# Editing a nanobody against an HTH marR-type domain-containing protein

The target was an HTH marR-type domain-containing protein from Erysipelotrichaceae.

Target sequence: MKTVVVIEKIENMIRAIQASIQRAMKSYYAETGLSKTHTLVLREVRTCEPITLNELSSNLSKVPANMSITVSELEDQGYLERERFVDDRRVTKIRLTEKGAEAVNLFDTYMEKNLHEMIEDEKTLKDILEKLESVYEKVKKY

Starting nanobody, numbered sequentially along the chain: QVQLVESGGGLVQAGGSLRLSCAASGSISNFLFMGWYRQAPGKQRELVAAIFRSGGAIYADSVKGRFTLSRDNAKNTVYLQMNSLKPEDTAVYYCNVVGKKVYWGQGTQVTVSS

The two are predicted to dock like this:
Amino acid sequence: MKTVVVIEKIENMIRAIQASIQRAMKSYYAETGLSKTHTLVLREVRTCEPITLNELSSNLSKVPANMSITVSELEDQGYLERERFVDDRRVTKIRLTEKGAEAVNLFDTYMEKNLHEMIEDEKTLKDILEKLESVYEKVKKY
Amino acid sequence: QVQLVESGGGLVQAGGSLRLSCAASGSISNFLFMGWYRQAPGKQRELVAAIFRSGGAIYADSVKGRFTLSRDNAKNTVYLQMNSLKPEDTAVYYCNVVGKKVYWGQGTQVTVSS
Repeated sequence: MKTVVVIEKIENMIRAIQASIQRAMKSYYAETGLSKTHTLVLREVRTCEPITLNELSSNLSKVPANMSITVSELEDQGYLERERFVDDRRVTKIRLTEKGAEAVNLFDTYMEKNLHEMIEDEKTLKDILEKLESVYEKVKKY
Repeated sequence: QVQLVESGGGLVQAGGSLRLSCAASGSISNFLFMGWYRQAPGKQRELVAAIFRSGGAIYADSVKGRFTLSRDNAKNTVYLQMNSLKPEDTAVYYCNVVGKKVYWGQGTQVTVSS
């Protein structure tokens, strides 16, 4: 099998897994009123806070203008807050509010409930992650 | 401002039942969800159950089928009916209300003996 065909199969499998997770989380989105994009941002902020808009855009491969809109929506709804950096007042960083943290904690509960079989296979998931990180390190500079 | 008071904790034998109550002072009509969390000694606090404005509820896998969450809007009170209790359910149980702000109760101890 040619390497380019293997890459294509990996891309398709990742897309299929993402779609399956999104379907499994449908009730979370319905009850909270958050979009997939909203939750993607909240989860990234949890991992990387405090984070600038530009760093967040880069981490999620999003256009800064679109990220600014999403962050403003989440801030208006009380999930995110901006924090001015003490050493440089021009630098504004983004953090989760307690509401934001609770929304993401709830997301984890839905994941555990709805994707139980996937989550139980922790060894397989860790092996996949390690291999994906290895591939990413080879290509992220491009 | 919202204040939350939990009650109904105590000591119970395995297989027994308890009903926890969380009474809220003030308006909670604009909340995202109300939840019950628990924290066992030496462990992180974990979500047990949450109820939304819709009346929909979600439960942690560890309590599914044994615990039931309900809400009495007239009394601003959330109830957690805990059946078929196990020693691993032993923890301090906290309720919260997640809205524009997040409010926490003081906690109530639940102890399940074998």

Nothing was measured at the bench, so all structures and binding outcomes here are computed predictions.

## Step 1: L32P, N96D and G99S

In the starting binder, L32 in CDR1 rested against target T32, while N96 and G99 in CDR3 only grazed target E102 and K99, respectively. With the three edits together, the modelled interface deteriorated sharply, and the starting design remained the reference, the best design so far.

The variant could not be placed reliably on the target. Proline may have distorted CDR1, or aspartate may have been repelled by target E102, but the edits were not separated.

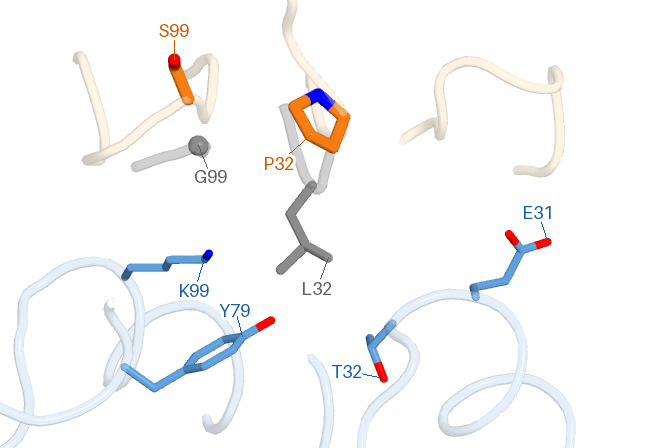
L32P and G99S overlaid on the reference pose near target E31, T32, Y79 and K99, with old side chains gray, new ones orange and target residues blue. The close-ups each come from a single predicted structure, whose polar contacts are dashed; the discussion ignores those that don't recur across predictions.

## Step 2: V98E

Binder V98, in CDR3, lay against target K99 and E102. Glutamate in its place made the modelled interface much worse, and no dependable pose emerged. Although glutamate could in principle pair with the lysine, it would also bring a negative charge close to target E102, probably a poor trade for a compact nonpolar contact.

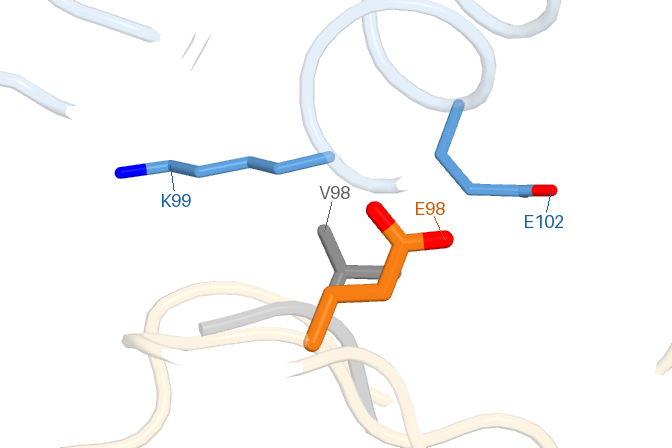
V98E overlaid on the reference pose, with target K99 and E102.

## Step 3: V98P

The same binder valine, in contact with target K99 and E102, was changed to proline. Again the modelled interface deteriorated severely, leaving the binder's placement uncertain. Proline is uncharged, so repulsion could not account for both results at this position. Valine's shape and ordinary backbone geometry may both have mattered.

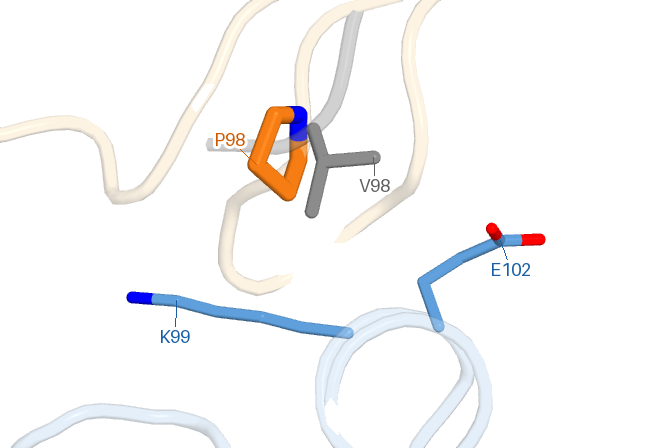
V98P beside target K99 and E102.

## Step 4: L32F

This edit put an aromatic ring in place of binder L32, which touched target T32. A large deterioration of the modelled interface followed. There was no trustworthy pose from which to read contacts, but the rigid ring may have fitted this space less well than leucine.

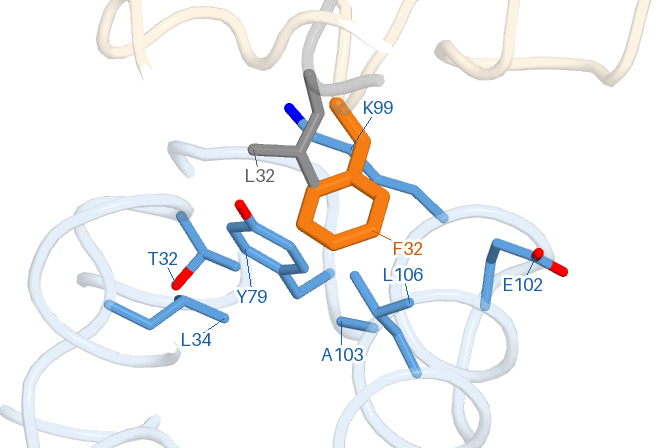
L32F with nearby target residues, including T32, Y79 and L106.

## Step 5: L32W

Tryptophan, larger still, replaced the binder leucine next to target T32. The modelled interface deteriorated heavily, with no well-defined binding mode. Together with L32F, this suggested that position 32 had little tolerance for aromatic bulk in the starting design, which was still the reference.

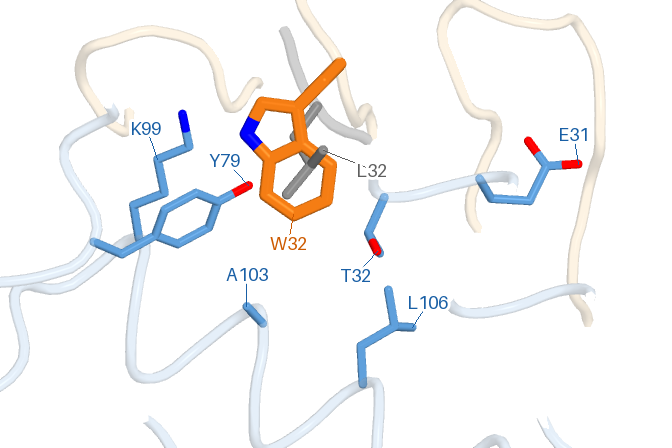
L32W among target E31, T32, Y79, K99, A103 and L106.

## Step 6: Y59L

Binder Y59, in CDR2, made only glancing contact with target T109 and K113. With leucine there, the modelled interface improved, and the variant became the reference. L59 brushed the same residues just as lightly, so the contacts did not explain the gain.

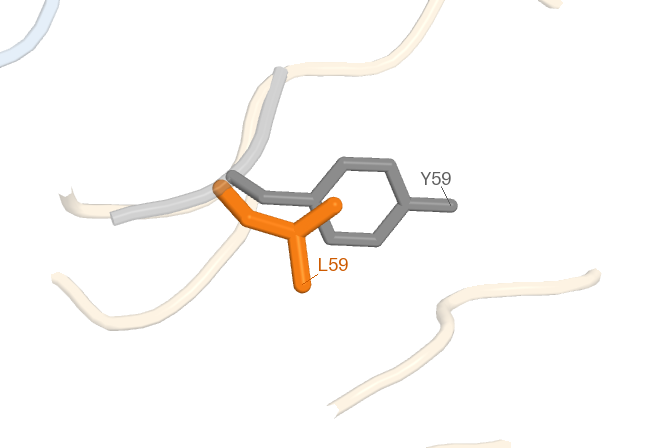
Y59L, with no target residue near enough to be drawn.

## Step 7: F33W

Binder F33, in CDR1, sat against target E102 and L106. Enlarging it to tryptophan improved the modelled interface, and the edit was carried forward alongside Y59L.

W33 kept those contacts and also reached target T32 and A103, so the broader ring probably bridged the helical surfaces more fully. Elsewhere, binder N96 gained a hydrogen bond to target E102, the backbone of binder G99 gained one to target K99, and binder W104 settled against target E98. In exchange, binder L32 no longer packed against target T32, nor binder V98 against target E102. The side chain that had fared badly at position 32 was favored one residue along.

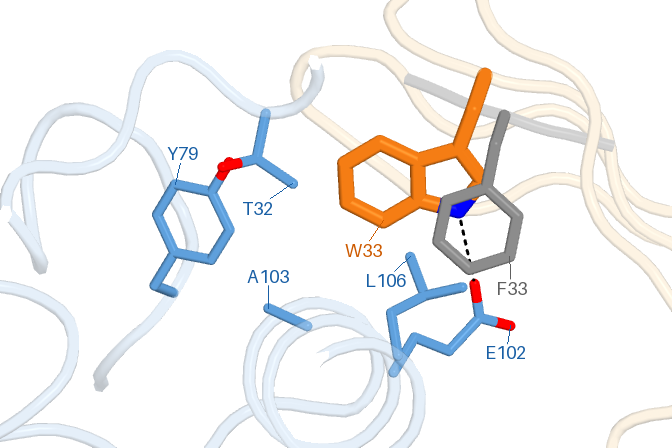
F33W with target T32, Y79, E102, A103 and L106.

## Step 8: L32G, I58K and N96Q

In the new reference, binder L32 only skimmed target Y79 and K99. Binder I58, in CDR2, nestled against target T109, Y110 and K113, and binder N96 was hydrogen-bonded to target E102. Changing all three caused the modelled interface to deteriorate greatly.

No reliable pose was found. Lysine near target K113, a looser CDR1 and an overlong amide at position 96 were all plausible causes, and none could be singled out.

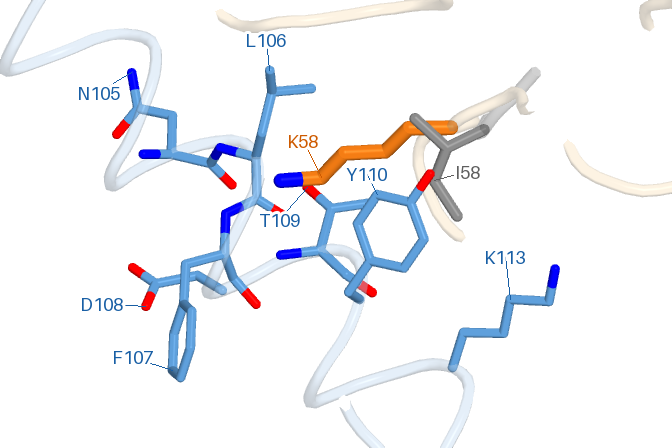
I58K overlaid on the reference pose, with target residues including L106, T109, Y110 and K113.

## Step 9: I58T

Binder I58, with its contacts to target T109, Y110 and K113, was next edited alone. The modelled interface deteriorated. Threonine retained only the packing against target Y110. It branches like isoleucine but is shorter and more polar, and it probably could not cover the same stretch of helix.

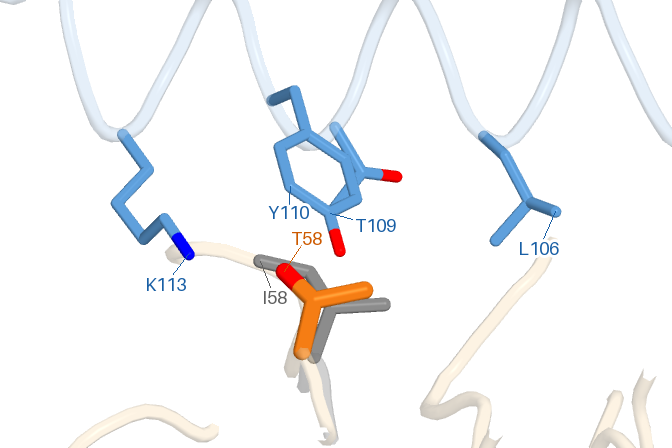
I58T facing target L106, T109, Y110 and K113.

## Step 10: G56D

Binder G56, in CDR2, lay just within reach of target E31. Aspartate left the modelled interface essentially unchanged, and the edit was not kept. The new carboxylate sat close to the like charge of target E31. The position evidently had room for a side chain, and exposure to solvent may have softened the repulsion.

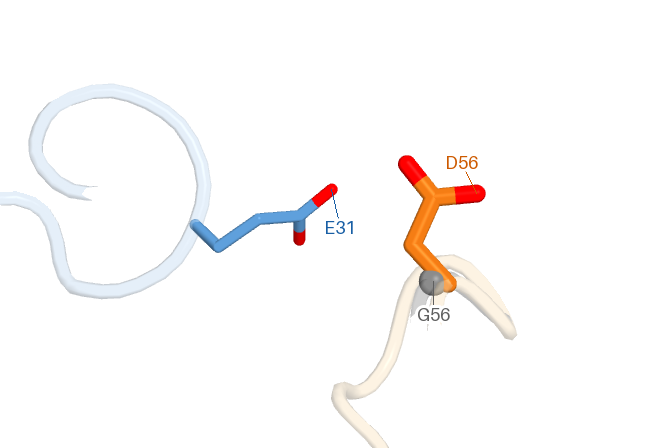
G56D next to target E31.

## Step 11: F52Y

The ring of binder F52, in CDR2, pressed against target E31, L106 and Y110. Adding a hydroxyl made the modelled interface deteriorate sharply.

Y52 still contacted target E31 and Y110 and even formed a hydrogen bond to Y110, but it lost the packing against target L106. Accommodating the hydroxyl may have drawn the ring off that leucine, at a cost the hydrogen bond did not repay.

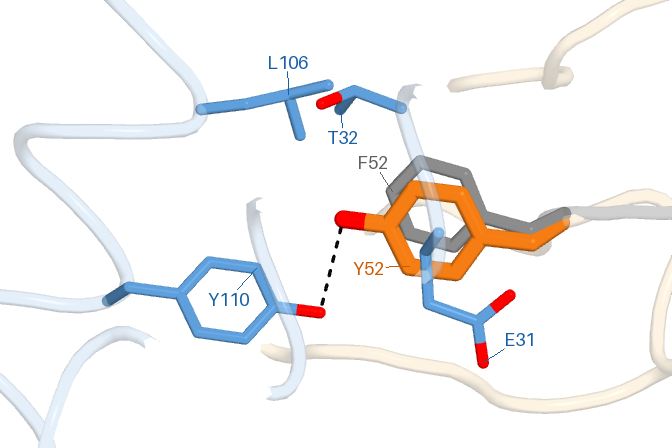
F52Y with target E31, T32, L106 and Y110.

## Step 12: F52R, G56N and V102E

These edits replaced binder F52, which lay on target E31, L106 and Y110; binder G56, at the fringe of target E31; and binder V102 in CDR3, which leaned on target E98 and K99. The modelled interface came out far worse.

The binder adopted a different pose, with R52 hydrogen-bonded to target N114 and N56 lacking a consistent partner. The new binder E102 packed against and hydrogen-bonded to target T109. Swapping nonpolar residues for charged ones probably undermined the original arrangement, although each edit's share was unknown.

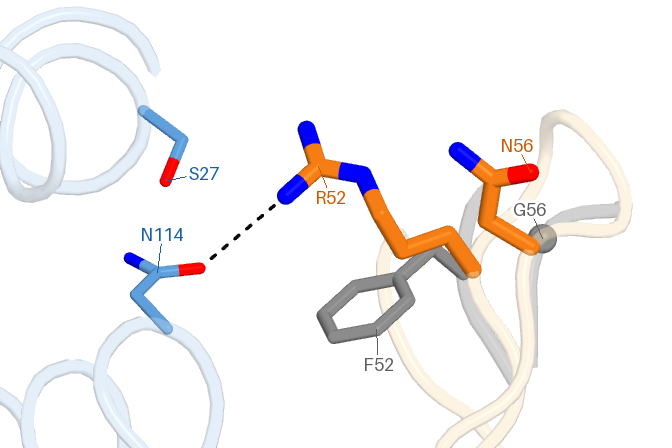
F52R and G56N near target S27 and N114, with the earlier binder overlaid on the variant's pose.

## Step 13: F52H

Histidine was tried in place of binder F52, against target E31, L106 and Y110. The modelled interface deteriorated drastically, and the binder had no convincing placement. Every replacement tried here was more polar than phenylalanine, which suggested that this patch favored a nonpolar ring.

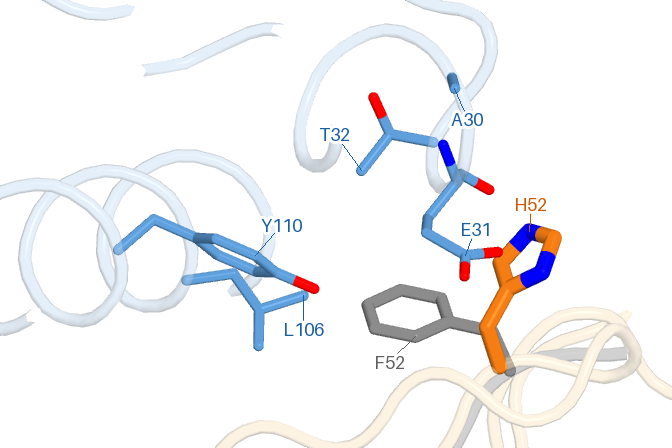
F52H overlaid on the reference pose, with target A30, E31, T32, L106 and Y110.

## Step 14: G56N, L59Y and G99Q

Binder G56 and L59 lightly touched target E31 and T109, respectively, and binder G99 hydrogen-bonded through its backbone to target K99. L59Y restored the starting tyrosine. Together the edits improved the modelled interface, giving a reference that carried F33W, G56N and G99Q.

N56 formed a hydrogen bond to target E31, while Y59 remained marginal and Q99 kept the backbone bond. Unlike aspartate, asparagine can donate a side-chain hydrogen bond to a carboxylate, making it a plausible contributor. It was never tested alone, however, and it had found no steady partner in the different pose of step 12.

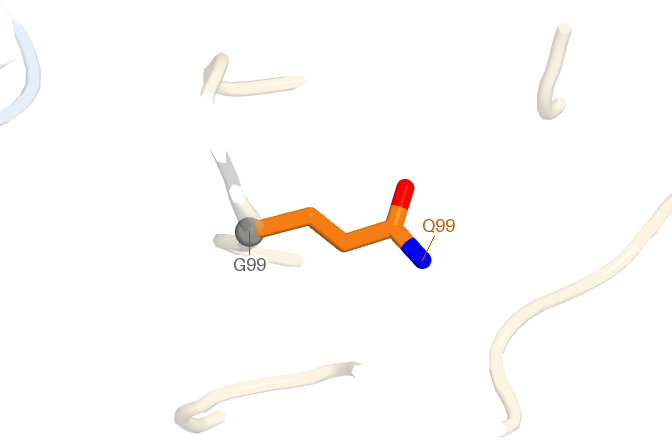
G99Q, with no target residue close enough to appear.

## Step 15: W33Y

In this reference, binder W33 covered target T32, E102, A103 and L106 and also hydrogen-bonded to E102. With tyrosine, the modelled interface deteriorated.

Y33 preserved a hydrogen bond to target E102 but packed only against target L106. Binder K100 gained a hydrogen bond to the backbone of target D76, and binder V102 met target E102. These additions apparently did not make up for the smaller ring's reduced coverage.

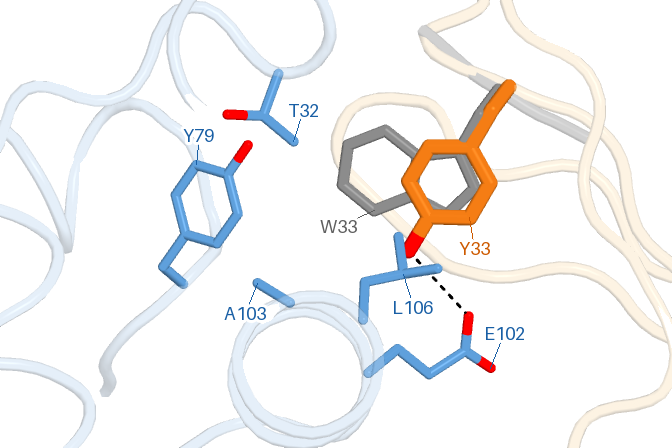
W33Y with target T32, Y79, E102, A103 and L106.

## Step 16: W33K

Lysine replaced the same binder tryptophan, which spanned target T32, E102, A103 and L106. This time the deterioration of the modelled interface was large.

K33 lay against target E102 and formed a salt bridge with it, but the pose shifted. Binder N30 gained hydrogen bonds with target Q77 and K99, and binder L32 regained target T32. Meanwhile, binder Y37 and F52 lost their packing against target E102 and Y110, respectively, and binder S54 lost its hydrogen bond to target E31. A charge pair seemed a poor substitute for a broad ring that helped set the pose.

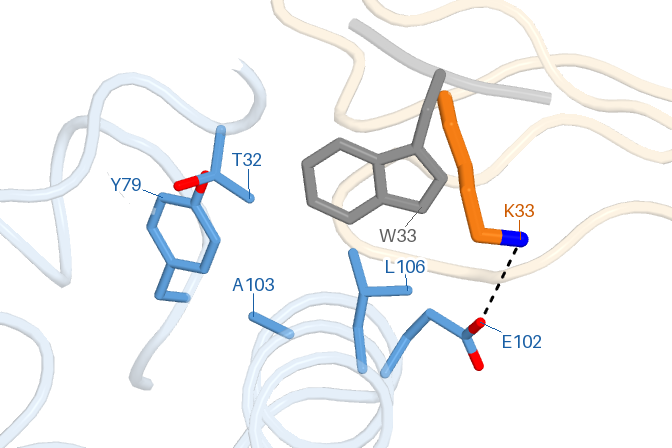
W33K amid target T32, Y79, E102, A103 and L106.

## Step 17: V102G

This edit removed the side chain of binder V102, which rested on target E98 and K99. The modelled interface deteriorated, and the reference was retained.

G102 made no lasting contact. Binder L47 and W104 picked up packing against target L106 and E102, respectively, and the backbone of binder K100 hydrogen-bonded to target K99. Even so, losing valine's contact, perhaps along with greater loop flexibility, appeared to cost more.

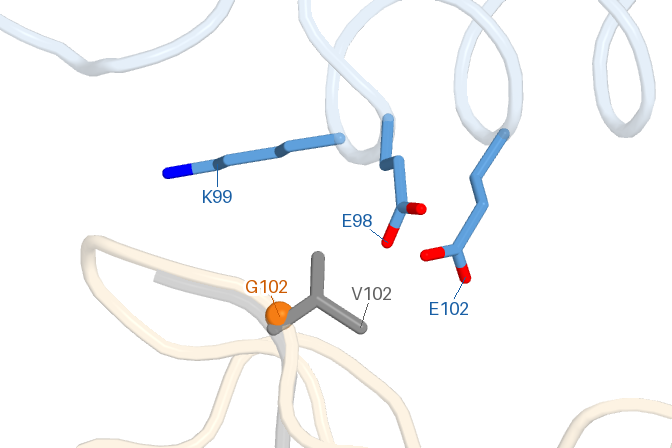
V102G near target E98, K99 and E102.

## The final design

The best design came from step 14 and differed from the start by F33W, G56N and G99Q. Its modelled interface was greatly improved over the starting one and was predicted with confidence.

Final sequence: QVQLVESGGGLVQAGGSLRLSCAASGSISNFLWMGWYRQAPGKQRELVAAIFRSGNAIYADSVKGRFTLSRDNAKNTVYLQMNSLKPEDTAVYYCNVVQKKVYWGQGTQVTVSS

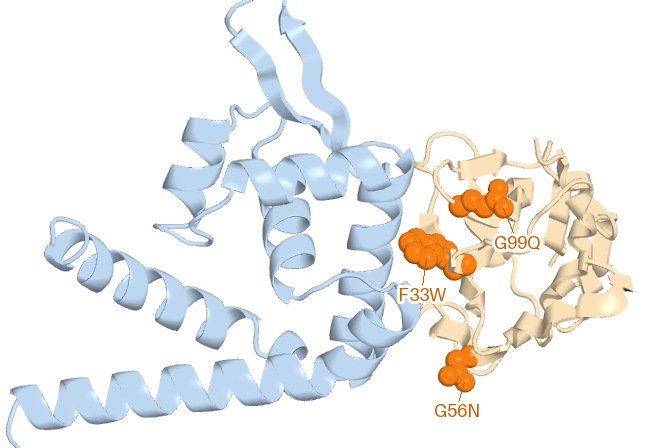
The whole final complex, with the target pale blue, the binder pale orange and the side chains that differ from the start as orange spheres.

## What the predictions favored against this target

The predictions favored an aromatic core over target L106. At binder position 33, tryptophan did best, spanning target T32, E102, A103 and L106 while hydrogen-bonding to E102. At position 52, phenylalanine did best, lying against target E31, L106 and Y110. Branched nonpolar binder residues flanked this core: I58 against target T109, Y110 and K113, V98 against target K99, and V102 against target E98 and K99. Even charged target residues thus served as packing surfaces.

Around the core, the favored design met the target's glutamates with hydrogen-bond donors: binder S54 and N56 at target E31, binder N96 at target E102, and binder W104 at target E98, which also formed a salt bridge with binder R45. Framework residues Y37 and L47 added packing against target E102 and T109. The individual worth of these contacts was not isolated.

The predictions disfavored more polar residues at binder position 52, tyrosine and especially lysine at 33, large aromatics at 32, glutamate or proline at 98, and trimming the side chains at 58 or 102. A new hydrogen bond or salt bridge did not compensate when the aromatic core lost its packing.